A binder for this site has to cover aromatic and aliphatic side chains spread over neighbouring helices while accommodating the acids and bases among them. The target was a primase alpha helix C-terminal domain-containing protein from Leuconostoc, and the binder a 92-residue minibinder. All structures and outcomes here came from prediction, and real binding may differ.

Target: MASNVATKGNKQNKRVPKYSIQQRWQMILDGFTEGERNNQVVSLAGYLLKVDVKANVAYEIIQKINNESSVPLPESEINTIFRSVYNTEKRRRLGGGL

Starting binder: DEEEEEEEEIERLFREMIRLFEKLKEKAIGNEEFLEALEKAMEAAEEDLTEEAQEEILTAFIIMLELTKDSPLYNLIKEMFRIFLKIVEISQ

The predicted pose of the binder on its target:
Amino acid sequence: MASNVATKGNKQNKRVPKYSIQQRWQMILDGFTEGERNNQVVSLAGYLLKVDVKANVAYEIIQKINNESSVPLPESEINTIFRSVYNTEKRRRLGGGL
Amino acid sequence: DEEEEEEEEIERLFREMIRLFEKLKEKAIGNEEFLEALEKAMEAAEEDLTEEAQEEILTAFIIMLELTKDSPLYNLIKEMFRIFLKIVEISQ
Repeated sequence: MASNVATKGNKQNKRVPKYSIQQRWQMILDGFTEGERNNQVVSLAGYLLKVDVKANVAYEIIQKINNESSVPLPESEINTIFRSVYNTEKRRRLGGGL
Repeated sequence: DEEEEEEEEIERLFREMIRLFEKLKEKAIGNEEFLEALEKAMEAAEEDLTEEAQEEILTAFIIMLELTKDSPLYNLIKEMFRIFLKIVEISQ
């Protein structure tokens, strides 16, 4: 029987939230960071939809923030990300909220 | 002593936020959706800074930012939001 202190494989692969709530707020203020833009957009979009910001409002402000960023993502990529996040949140609410 | 300095800084930041609130209120006469969001943000900010209050404030700021995204008011609202973030950081 493996020892209690044998923690092999059960901690290293645990997912940790990528961004704190304060880091998401900083994205709103300072824009998205080159090298992290995709993940930041996913995280911010998911958060805004989770706290019931209307989807059209969330989309418009994310586009504005993206356009203020030093190296913006193309609009088509923002649209793809937002659609994916929106559908994920919709499924979450149907699966957990009913 | 450090706690007293933090509390004084938080109080100073809230007063600056109230000043910006009154300024925005004057400039936004006739925009009901904006004024509603502005009042909700300030009501939540004047309560305890629970996670729920922080979410309410964020939601209100996002609404205000989107409504003013093509206006000089956009940067003033970002300034107000930055003050709020400083308050939250100090309060942790």

Every swap was made in the binder, on the working design, meaning the best one so far.

Round 1 was F81M, in helix 4, where phenylalanine lay against target W25, I28 and L29. The modelled interaction got stronger, and this became the working design. Methionine kept the same partners, while binder Q54, E55 and F61 gained contacts with target Q22, I21 and W25, respectively. A flexible side chain may have let helix 3 settle closer.

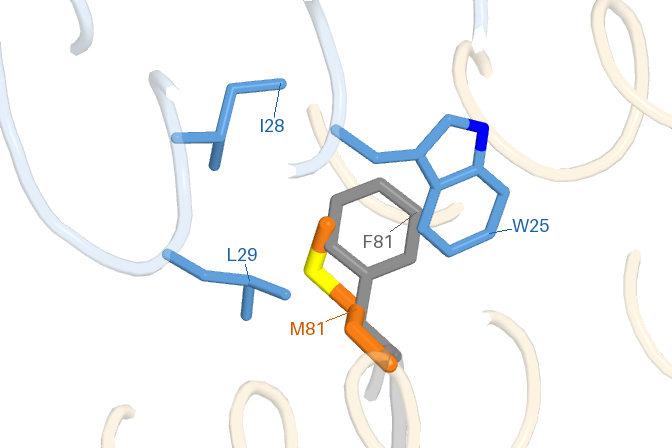
F81M beside target W25, I28 and L29, with the old side chain gray, the new one orange and target residues blue. These views use one predicted model apiece and draw its polar contacts as dashes; the text goes by what most predictions agree on, which may be fewer bonds.

Round 2, I62S, replaced a helix 3 isoleucine nestled among target I28, L48, V53 and I61. The result was far inferior by the score, with no reliable placement of the binder. Serine was probably too small and polar for this greasy hollow.

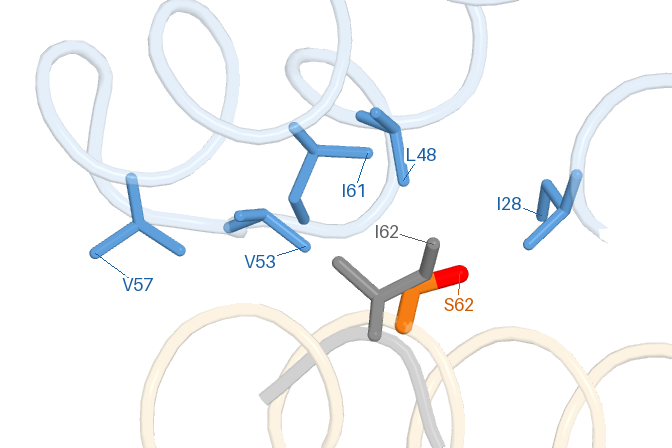
I62S with target I28, L48, V53, V57 and I61.

In round 3, L65T changed a helix 3 leucine that touched target I61. The modelled interaction got much weaker. Threonine made no lasting target contact, and binder E66 ended up near the like-charged target E60. Lost reach and threonine's poorer fit in helices were plausible causes.

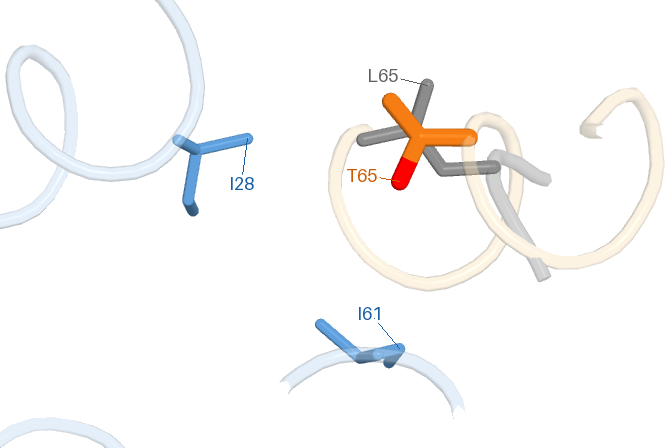
L65T with target I28 and I61.

Round 4 combined F61L/L85N. Both old residues rested on target W25, and L85 also met Q22. This pair scored far lower and gave no dependable pose. Stripping nonpolar cover from the tryptophan likely hurt, though neither swap was tested alone.

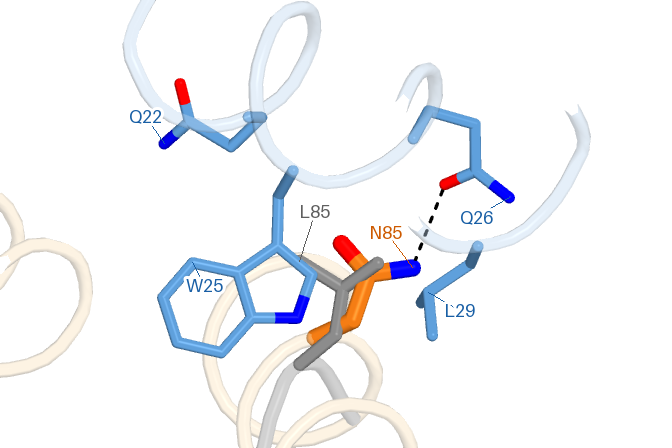
L85N with target Q22, W25, Q26 and L29.

Round 5 tried E55L/L58E in helix 3, where E55 touched target I21 and Y47, and L58 touched W25, I28 and Y47. The predicted interaction weakened. E58 formed a salt bridge with target R24 and a hydrogen bond to Y47 but let go of I28, while L55 kept only I21. The polar gains may not have repaid the cost of partly burying a charge.

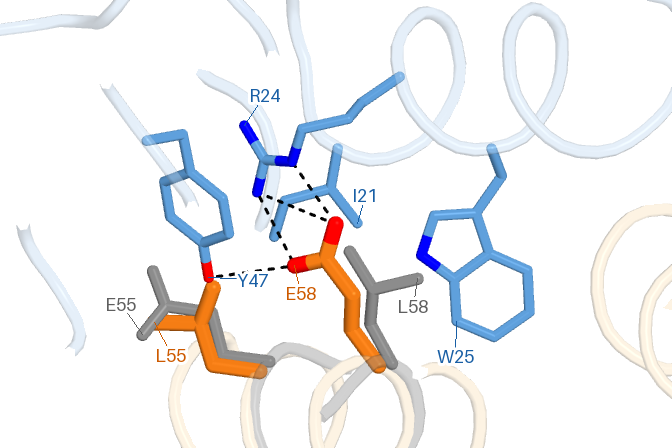
E55L/L58E with target I21, R24, W25 and Y47, the old binder overlaid on the new pose.

Round 6 was K69Q/K78I. Loop residue K69 lay against target K64 and made a backbone hydrogen bond with it; K78, in helix 4, touched target L29 and paired with E68. By the score, the variant was inferior. Q69 moved to target V57, and I78 kept L29 without the salt bridge, so either lost polar link could have mattered.

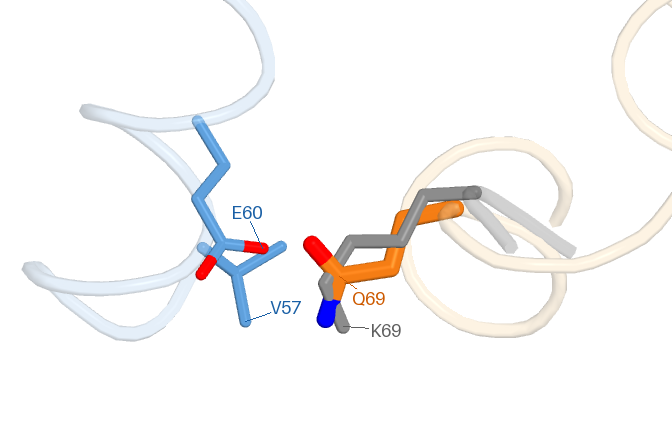
K69Q with target V57 and E60, the old binder overlaid on the new pose.

Round 7, L65I/M81W, altered the leucine on target I61 and the methionine on W25, I28 and L29. The design was far inferior by the score and could not be placed with confidence. Tryptophan may have crowded the patch, or the branching of isoleucine may have disturbed helix 3.

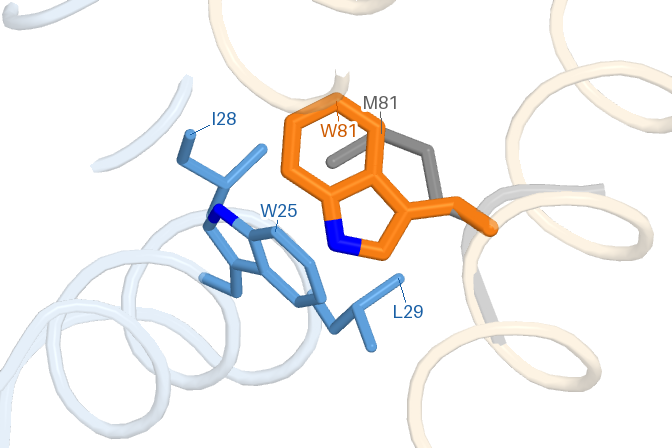
M81W with target W25, I28 and L29.

Round 8 changed the same leucine, beside target I61, on its own with L65Y. The modelled interaction became much weaker, and no credible pose emerged. Together with the threonine result, this suggested a space suited to leucine's size and shape.

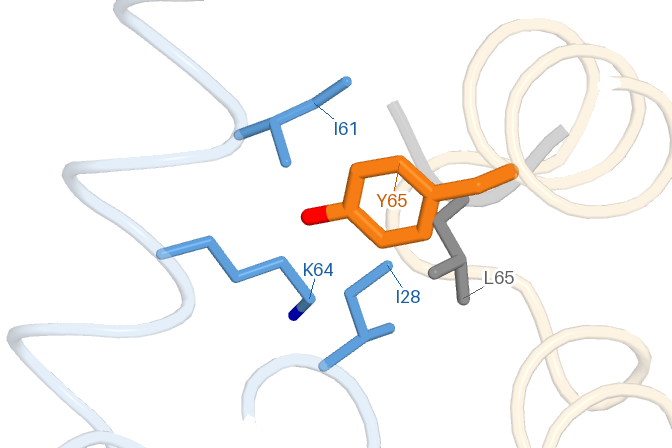
L65Y with target I28, I61 and K64.

Round 9 made Q54V/E66M in helix 3. Q54 touched target I21 and hydrogen-bonded to Q22, while E66 lay on V57. A weaker modelled interaction followed. V54 shifted to target W25, and M66 added I61, which binder I62 and L65 both lost. The new nonpolar contacts apparently displaced existing ones, at the further cost of a hydrogen bond.

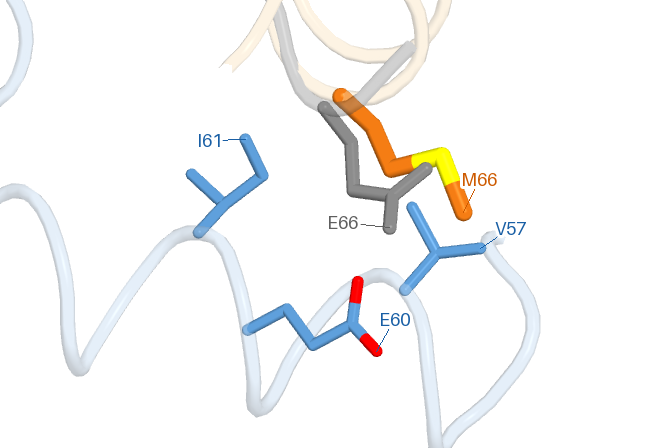
E66M with target V57, E60 and I61.

In round 10 came K69R/R82Q. K69 held target K64, while R82 in helix 4 touched L29, hydrogen-bonded to its backbone and formed a salt bridge with D30. The outcome was inferior by the score. R69 reproduced the lysine's contacts, but Q82 lost both polar links, making it the likelier, though unproven, cause.

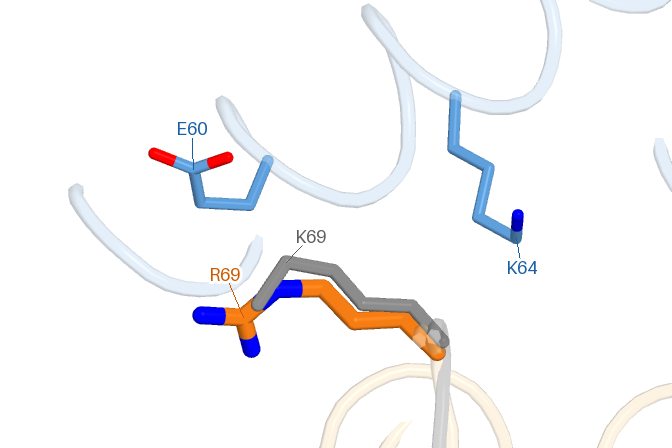
K69R with target E60 and K64.

Round 11, Y74G/R82A, removed that arginine from target L29 and D30, along with a helix 4 tyrosine that lay against K64 and hydrogen-bonded to E68. The predicted interaction got far weaker, leaving the pose uncertain. Both sets of side-chain contacts were presumably forfeited, and glycine may also have loosened the helix.

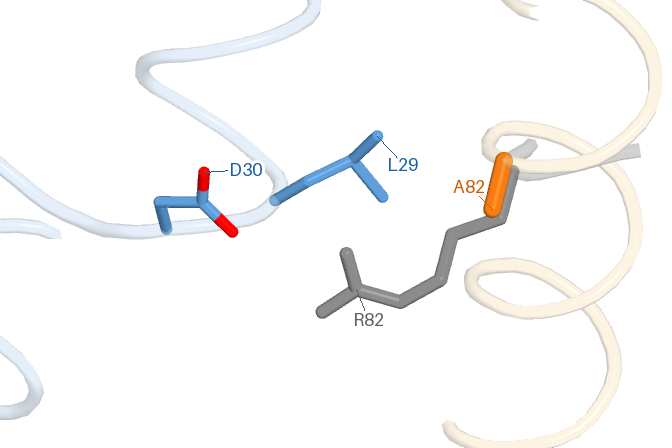
R82A with target L29 and D30.

Round 12 paired T59E/K69I. T59, in helix 3, only grazed target V51 and V53, and K69 still held K64. The pair was superior by the score and became the working design. E59 settled on target V51, and I69 spanned V57, E60 and K64. Binder L58 gained target I21 and R24, and I62 gained Y47, though both left I28. Broader packing and one less positive charge beside target K64 may have helped, but the credit could not be divided.

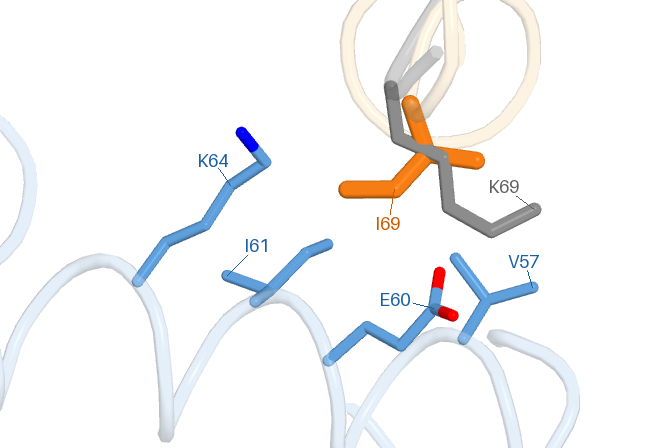
K69I with target V57, E60, I61 and K64, the old binder overlaid on the new pose.

Round 13 was E55Y/I62A, with E55 now touching target I21, and I62 sitting on Y47 and L48. The modelled interaction weakened sharply. Y55 added target Y47, but A62 merely brushed L48, V51 and V53. As with serine, a short side chain probably left the hollow unfilled.

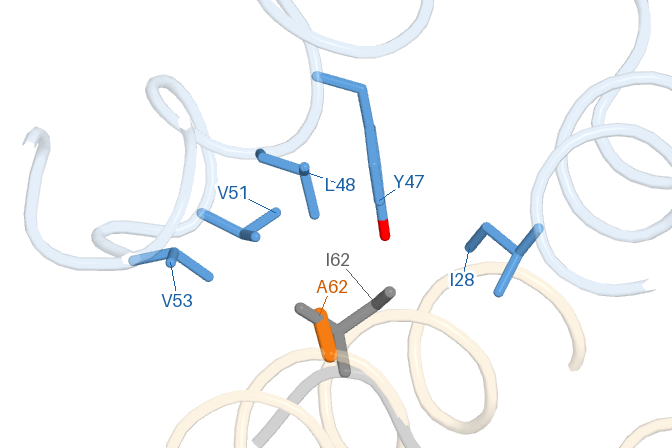
I62A with target I28, Y47, L48, V51 and V53.

Round 14 brought E55W/I69D, replacing the glutamate on target I21 and the isoleucine across V57, E60 and K64. By the score it was far inferior. W55 reached target I21 and Y47, but binder L58 lost I21 and R24, and D69 found no stable partner. The indole may have displaced L58, and target E60 may have repelled the aspartate.

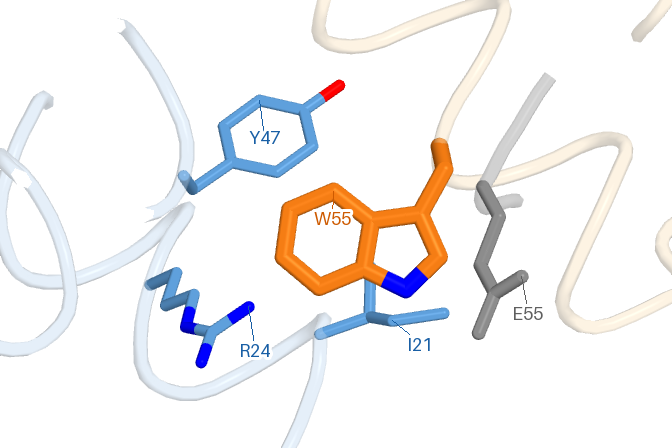
E55W with target I21, R24 and Y47.

Round 15 reversed a charge with E66K. The glutamate by then lay on target V53 and V57 and hydrogen-bonded to the backbone of K54. The modelled interaction got weaker. Lysine only skimmed target V57 and I61, and binder I69 lost V57. Lysine's inability to accept that hydrogen bond offered one explanation.

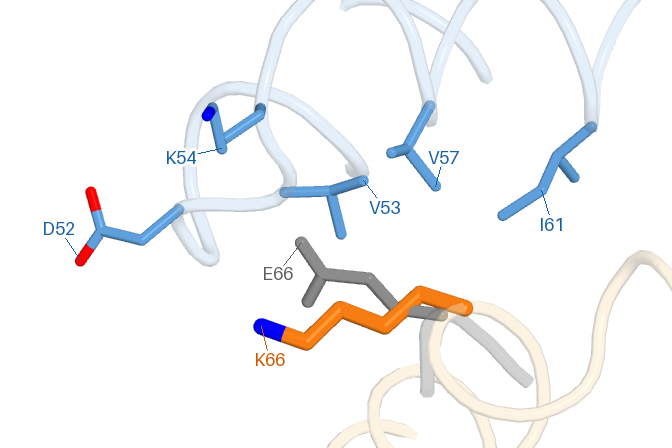
E66K with target D52, V53, K54, V57 and I61.

Round 16, E59R/I69K, changed the glutamate on target V51 and the isoleucine on V57, E60 and K64. It was inferior by the score. R59 hydrogen-bonded to the backbone of target V51 and touched V53, while K69 returned to holding only K64. Narrower coverage by the loop was a possible reason, although again two positions had changed.

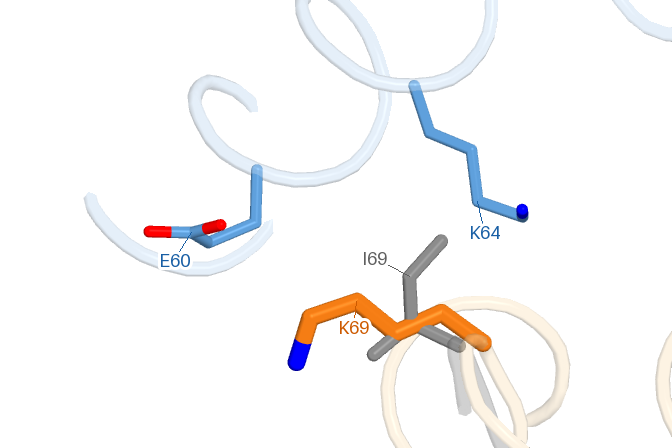
I69K with target E60 and K64, the old binder overlaid on the new pose.

The best design overall came from round 12 and carried T59E/K69I/F81M. It was far superior to the start by the score, with a confidently predicted interface.

Final binder: DEEEEEEEEIERLFREMIRLFEKLKEKAIGNEEFLEALEKAMEAAEEDLTEEAQEEILEAFIIMLELTIDSPLYNLIKEMMRIFLKIVEISQ

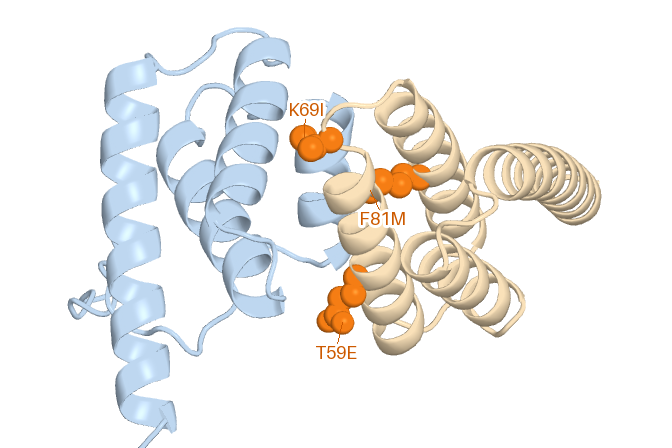
The final complex, with the target pale blue, the binder pale orange and side chains that differ from the start as orange spheres.

For this target, the predictions favored a well-fitted nonpolar core. Binder L58, F61, M81, F84 and L85 covered target W25, with methionine preferred to phenylalanine at 81. Position 62 needed a substantial hydrophobic side chain against target Y47 and L48, and 65 did best as leucine, although its lack of a clear target contact in the final model left that preference partly unexplained. Isoleucine at 69, across target V57, E60 and K64, was favored in combination with glutamate at 59 on V51.

Around that core, the predictions favored keeping binder Q54 on target Q22, E66 on the K54 backbone, Y74 on K64, K78 on E68 and R82 on D30, though of these only E66 was changed alone. They argued against shrinking 62, putting threonine or tyrosine at 65 and reversing the charge at 66. From paired swaps, they more tentatively disfavored acids at 58 or 69, large aromatics at 55 and tryptophan at 81.